# A nanobody against dTDP-4-dehydrorhamnose 3,5-epimerase

The starting design was a 124-residue nanobody directed at dTDP-4-dehydrorhamnose 3,5-epimerase from Flavobacteriaceae. All structures and binding effects described here were computed, not measured.

Target sequence: MQFIETGFKDLWLIEPDIFQDQRGYFFEAFNAKEFKKSTGIDTVFVQQNQSKSTNNVLRGMHLQIGEAAQAKLVHILKGKVLDVVVDLRRGEPTFGNYYSVELSGENQRQLYVPRGMAHGFLVLEEDTLFTYSCDNYYNPQAELTLRYDDSDIQIEWPKLEGLKLSPKDQAGLDLKKVLEKMYG

Starting nanobody: EVQLVESGGGLVQPGGSLRLSCAASGRTSNVNVMGWYRQAPGKGRELVAGISARTGLAGYADSVKGRFTISRDNAKNTLYLQMNSLRPEDTAVYYCAFLVLLEVGDIYRLYPYWGQGTLVTVSS

Backbone model:
Amino acid sequence: MQFIETGFKDLWLIEPDIFQDQRGYFFEAFNAKEFKKSTGIDTVFVQQNQSKSTNNVLRGMHLQIGEAAQAKLVHILKGKVLDVVVDLRRGEPTFGNYYSVELSGENQRQLYVPRGMAHGFLVLEEDTLFTYSCDNYYNPQAELTLRYDDSDIQIEWPKLEGLKLSPKDQAGLDLKKVLEKMYG
Amino acid sequence: EVQLVESGGGLVQPGGSLRLSCAASGRTSNVNVMGWYRQAPGKGRELVAGISARTGLAGYADSVKGRFTISRDNAKNTLYLQMNSLRPEDTAVYYCAFLVLLEVGDIYRLYPYWGQGTLVTVSS
């Protein structure tokens, strides 16, 4: 496993060592010993989620606040997404900035998203299988949704022709309201 | 590429104030974060304050929160650090930094461009 610093604290891009032959491929998708050694992060994943999405689905930008805050390890089993995280941690130099990366079944890249970042993704292929492991349980009372098209963050999404969003994600809060709910 | 020049350091008594300036020149169009770092003798370089180029949101290290204010003047391409209620532990060389997302092999990473630093000494 190769651990790539993004320049955002505790936000890690992870590339697998893939062993491939005529039968297919094998790799270690997660190794807790290597993860702790390379990142210094001591975490236990307690919940794993999976979704299958059609092309042009956008989900996000989600986080849980307070004691229900979540770190996530994101992995696409099949298909392709543009994965995007927004840094909402006031103690970081990257506060108010976003990071984006393509994750796919072809590249098998994973993204470790620390607590305090809002997470979303745009599906770029049909039947994309999106998975992530969390270090804390789902708590709907602690969930906030930042607008994917927030006018201050200005995430540079690819062309969004035929975009599909849930009502919750369409009704996402602007940055100011999210920060008020996080920090009072 | 990006060139950064700090000024405004000096000797000040505990409880005093200083204002640091950082003049930027060169290619600044890809800057994501503009920030101040400091390095005390025998210690590593640490973040003091940063401001997002996109949003103008400012973040502060806990040790300076409430005492220091980062700001910018886009017309002058200048970054400021107002330091109030200075303490002896604030003694350090202060560096201006511009963080730029650079693409290397289709992966983005933040890369810092540094100024040469300005010394701040807080002593009675």
């Amino acid at each position: 496993m190769q651990f790539i610093e993004t320049g955002f604290k505790d936000l890690w891009l992870i590339e697998p060592d893939i062993f491939q032959d005529q039968r297919g491929y094998f790799f270690e998708a997660f190794n807790a010993k290597e993860f702790k050694k390379s990142t210094g992060i001591d975490t236990v994943f307690v919940q794993q989620n999976q979704s299958k999405s059609t092309n042009n689905v956008l989900r996000g930008m989600h986080l849980q606040i307070g004691e229900a805050a979540q770190a996530k390890l994101v992995h696409i089993l099949k298909g392709k997404v543009l994965d995007v995280v927004v840094d909402l941690r006031r103690g970081e130099p990257t506060f108010g900035n976003y990071y984006s990366v393509e994750l796919s079944g072809e590249n098998q890249r994973q993204l470790y998203v620390p607590r305090g970042m809002a997470h979303g993704f745009l599906v770029l292929e049909e039947d994309t299988l999106f998975t992530y492991s969390c270090d804390n349980y789902y708590n709907p009372q602690a969930e906030l949704t930042l607008r994917y098209d927030d006018s201050d963050i200005q995430i540079e999404w690819p062309k969004l022709e035929g975009l599909k969003l849930s009502p919750k994600d369409q009704a996402g809060l602007d940055l100011k309201k999210v920060l008020e709910k996080m920090y009072g | 590429e990006v060139q950064l020049v700090e000024s405004g350091g000096g000797l000040v008594q505990p409880g005093g104030s200083l204002r640091l300036s950082c003049a930027a020149s060169g290619r600044t169009s890809n800057v994501n974060v503009m920030g101040w770092y400091r390095q005390a003798p025998g210690k590593g370089r640490e973040l003091v304050a940063g401001i997002s180029a996109r949003t103008g949101l400012a973040g502060y290290a806990d040790s300076v929160k409430g005492r220091f204010t980062i700001s910018r003047d886009n017309a002058k391409n200048t970054l400021y650090l107002q330091m109030n209620s200075l303490r002896p532990e604030d003694t350090a060389v202060y560096y201006c930094a511009f963080l730029v997302l650079l693409e290397v092999g289709d992966i983005y990473r933040l890369y810092p461009y540094w100024g040469q630093g300005t010394l701040v000494t807080v002593s009675s």

With each chain numbered sequentially, the nanobody's CDR2 lay against target loops around Phe95 and Asp152 and the strand containing Asn97. CDR1 Val33 and framework Leu47 rested on target Pro93. CDR3 reached the target's N-terminal stretch, from Ile4 to Leu13, and made a backbone hydrogen bond to target Tyr99. Each candidate carried swaps made in the incumbent, the best design so far, and was compared with it.

## 1. S52N

The CDR2 swap S52N underperformed in silico. Ser52 had hydrogen-bonded to target Asn97, whereas the asparagine candidate could not be placed reliably. Asparagine also forms hydrogen bonds, but its larger amide may not have fitted the space.

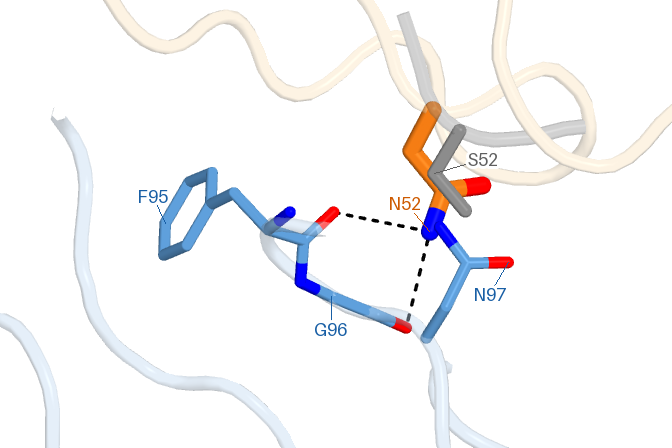
S52N near target Phe95, Gly96 and Asn97, with the old side chain gray, the new one orange and target residues blue. In every panel, a dashed line is a polar contact in that particular model; the text goes by what most predictions agree on, which may be fewer bonds.

## 2. T55V/L57V/R109Y

T55V/L57V/R109Y was expected to hurt greatly. In CDR2, Thr55 had touched target Gly96, Asp152 and Ile153, and Leu57 had lain against Phe95 and Leu179. CDR3 Arg109 had contacted target Ile4 and hydrogen-bonded to the Glu5 backbone. No dependable pose emerged, and the blame could not be divided.

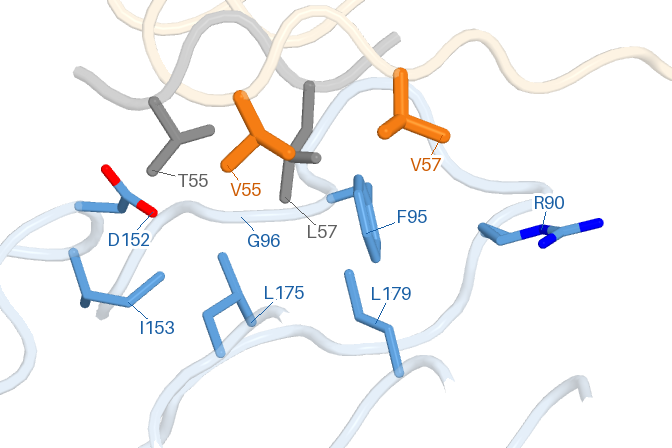
T55V/L57V among target Phe95, Gly96, Asp152, Ile153 and Leu179.

## 3. S52F

With S52F, the nanobody underperformed badly in silico. Phenylalanine removed the hydroxyl that had bonded to target Asn97, and the binding mode became uncertain. Together with the asparagine result, this suggested a site suited to a small polar side chain.

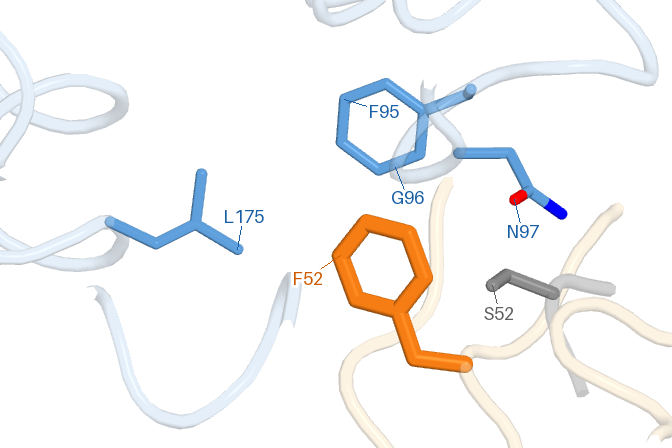
S52F beside target Phe95, Gly96, Asn97 and Leu175.

## 4. N32A

N32A, in CDR1, was expected to hurt severely. Asn32 had only grazed target Asn97, yet the alanine candidate had no convincing placement. So faint a contact did not explain the loss.

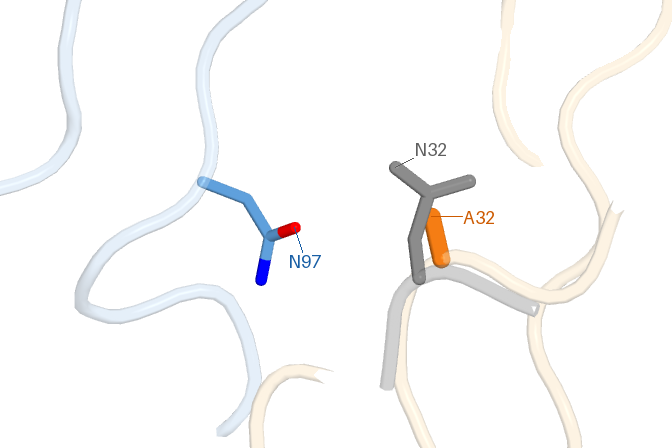
N32A next to target Asn97.

## 5. N32D/L57N/I107L

The combination N32D/L57N/I107L underperformed by a wide margin in silico. It introduced a negative charge near target Asn97, made the side chain facing Phe95 and Leu179 polar, and reshaped the CDR3 residue lying on target Leu13 and Arg109. The pose was unresolved, and any of these swaps could have contributed.

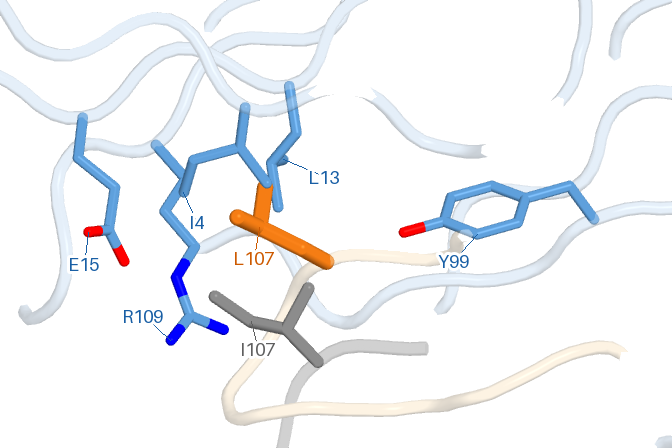
I107L laid onto the earlier design's pose, near target Ile4, Leu13 and Arg109.

## 6. G59L

G59L, in CDR2, underperformed in silico. Gly59 had skimmed target Arg90, Glu92 and Phe95, and leucine settled against Phe95. Elsewhere, binder Arg54 gained contact with target Gln154, and binder Arg109 a salt bridge with Glu5. However, Val33 lost target Pro93 and Thr94, and Thr55 lost Gly96. The long side chain may have nudged the nanobody off its seat.

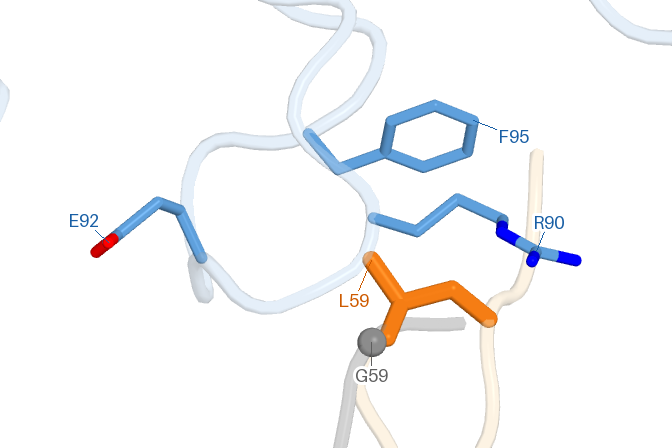
G59L facing target Arg90, Glu92 and Phe95.

## 7. T55S/G59V/D106G

T55S/G59V/D106G strongly outperformed in silico and became the incumbent. Ser55 kept threonine's contact with target Asp152, gave up Ile153 and hydrogen-bonded to the Gly96 backbone. Val59 nestled against target Arg90, Gly91 and Phe95, perhaps filling space without leucine's extra reach. CDR3 Gly106 surrendered the salt bridge to target Arg109, which was therefore dispensable in this combination. No single swap could be credited.

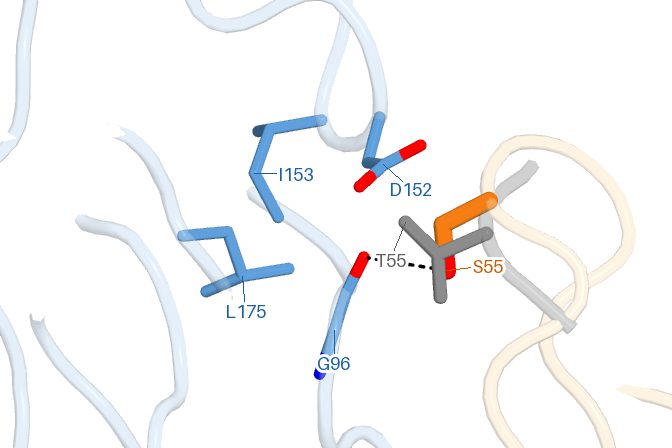
T55S among target Gly96, Asp152, Ile153 and Leu175.

## 8. Y108P

The CDR3 swap Y108P was expected to help, and it was carried forward. Proline preserved the backbone hydrogen bond to target Tyr99 and added packing against Tyr99 and Val101. Its compact ring probably suited this strand surface and may also have stiffened the loop.

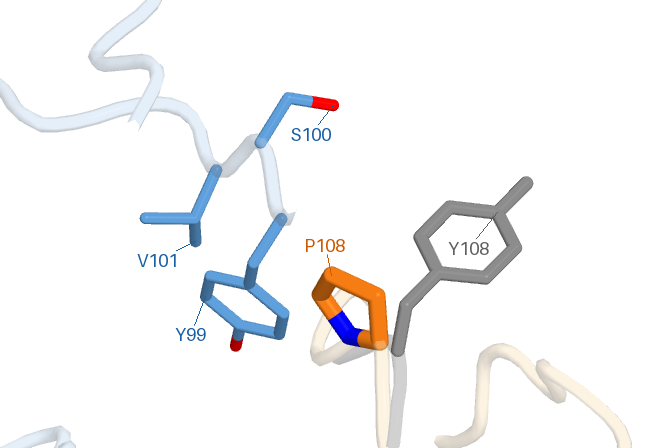
Y108P alongside target Tyr99, Ser100 and Val101.

## 9. I107L

On its own, I107L underperformed sharply in silico. Isoleucine and leucine both touched target Ile4, Leu13 and Arg109, so the contacts offered no explanation. Isoleucine branches at the beta carbon, next to the backbone, and moving that branch outward may have altered the fit or the loop's shape.

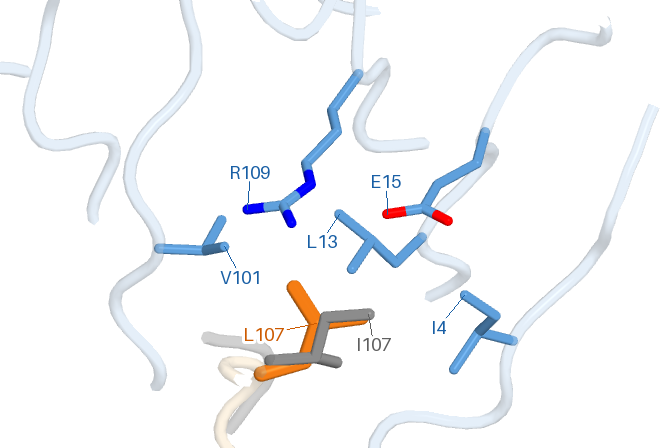
I107L against target Ile4, Leu13 and Arg109.

## 10. N32R

N32R outperformed in silico, giving a new incumbent. Asn32 had by then been resting on target Asn97. Arginine instead lay against Tyr98 and hydrogen-bonded to its backbone. A long side chain with a hydrogen-donating tip plausibly reached a partner that alanine, aspartate and asparagine could not.

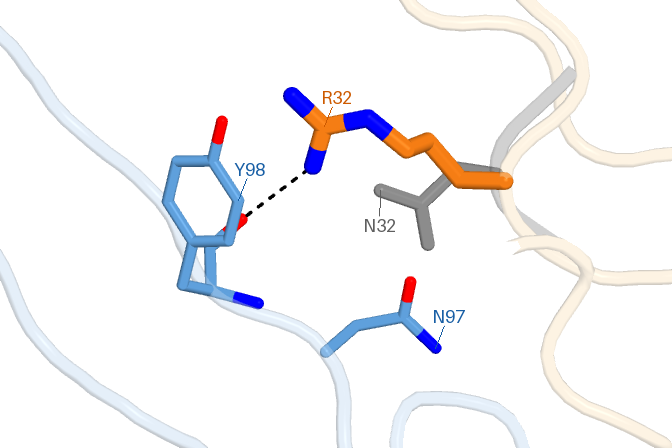
N32R near target Asn97 and Tyr98.

## 11. L110K

The CDR3 swap L110K was expected to hurt considerably. Leu110 had shared a backbone-to-backbone hydrogen bond with target Thr6 and packed against Gly7 and Phe8. Lysine kept Gly7 and formed a salt bridge with Glu5, but lost the Thr6 bond and the Phe8 contact. Binder Ser52 and Ser55 also gained hydrogen bonds to the target Gly96 backbone. These polar additions apparently could not replace the backbone pairing and hydrophobic contact.

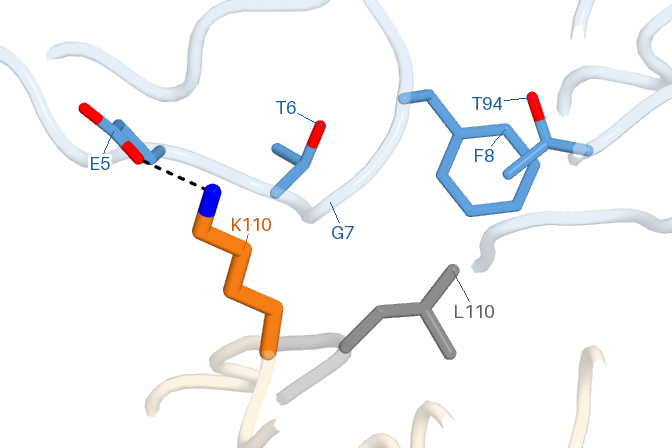
L110K beside target Glu5, Thr6, Gly7 and Phe8.

## 12. P108F

P108F underperformed in silico. The backbone hydrogen bond to target Tyr99 survived, but proline's packing against that residue disappeared. Phenylalanine thus resembled the original tyrosine, suggesting that proline's shape mattered more here than hydrophobic bulk.

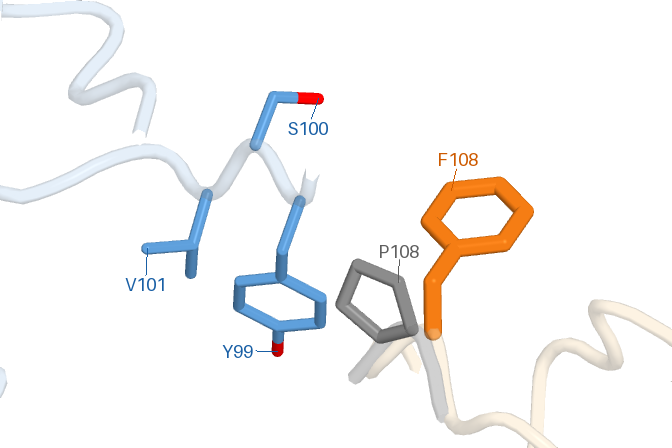
P108F alongside target Tyr99, Ser100 and Val101.

## 13. R54E/L57P/A58L

R54E/L57P/A58L, all in CDR2, underperformed heavily in silico. Arg54 had lain on target Tyr98, hydrogen-bonded to Gln154 and formed a salt bridge with Glu156. Leu57 had touched target Phe95 and Leu175, while Ala58 only brushed Phe95. The candidate had no trustworthy pose. Repulsion between Glu54 and target Glu156 was plausible, as was distortion by proline, but neither was tested alone.

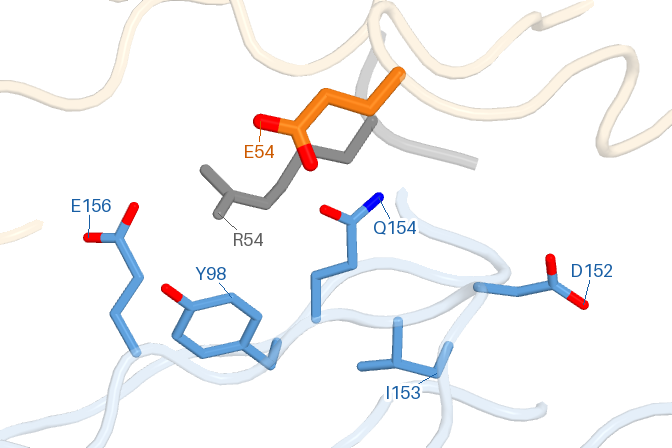
R54E laid onto the earlier design's pose, near target Tyr98, Gln154 and Glu156.

## 14. R54K/L99W/G106A

R54K/L99W/G106A was expected to hurt. Lys54 retained the salt bridge to target Glu156 and a hydrogen bond to the Gln154 backbone. It hydrogen-bonded to Tyr98 but lost arginine's packing and its own backbone's bond to Gln154. In CDR3, position 99 traded glancing contact with target Pro93 and Thr94 for equally faint contact with Gly7, and position 106 still only grazed target Arg109. Losing arginine's flat guanidinium group may have mattered, although the other swaps could not be excluded.

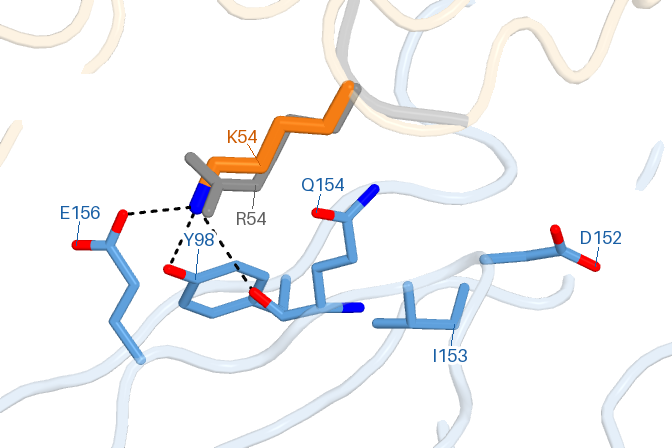
R54K among target Tyr98, Gln154 and Glu156.

## 15. I107V

I107V was expected to make little difference, and the incumbent stayed. Valine maintained isoleucine's contacts with target Ile4 and Leu13. Since valine is also beta-branched and leucine is not, branching seemed more important here than size.

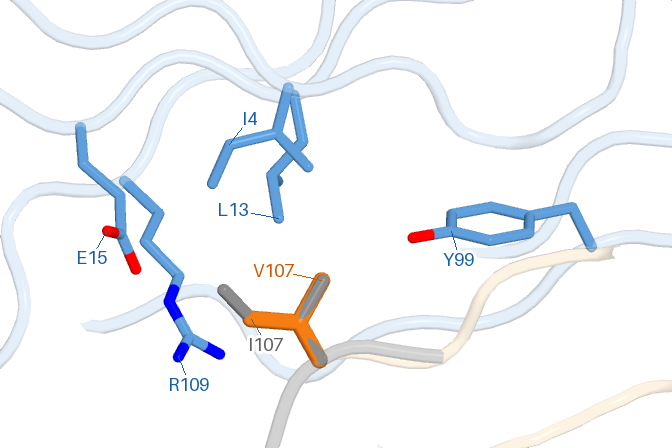
I107V against target Ile4 and Leu13.

## The resulting design

The best design was candidate 10, carrying N32R/T55S/G59V/D106G/Y108P. It far outperformed the starting nanobody in silico, and its interface was predicted with confidence.

Final nanobody: EVQLVESGGGLVQPGGSLRLSCAASGRTSNVRVMGWYRQAPGKGRELVAGISARSGLAVYADSVKGRFTISRDNAKNTLYLQMNSLRPEDTAVYYCAFLVLLEVGGIPRLYPYWGQGTLVTVSS

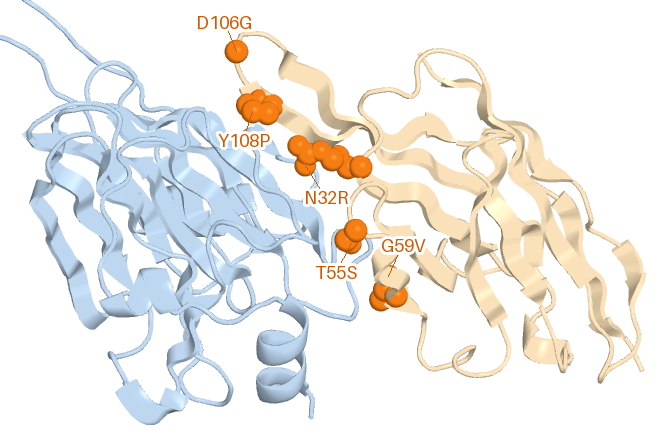
The whole final complex, with the target pale blue, the binder pale orange and side chains that differ from the start as orange spheres.

## What the predictions favored

In CDR3, the predictions favored beta-branched isoleucine or valine at 107 against target Ile4 and Leu13, proline at 108 against Tyr99, and leucine at 110 against Gly7 and Phe8. Hydrogen bonds to target Glu5, Thr6 and Tyr99, each involving backbone atoms, accompanied this packing.

In CDR1 and CDR2, they favored arginine at 32 reaching target Tyr98 and a small serine at 52. Ser55, Val59 and CDR3 Gly106 were supported only as a set. The best design also kept Arg54 paired with target Glu156, Leu57 on Phe95 and Leu175, and Val33 and Leu47 on Pro93, although none of these was varied alone.

The predictions argued against alanine at 32, larger residues at 52, leucine at 59 or 107, aromatic rings at 108 and lysine at 110. Overall, this surface appeared to reward close shape matching and backbone hydrogen bonds more than added bulk or an extra salt bridge.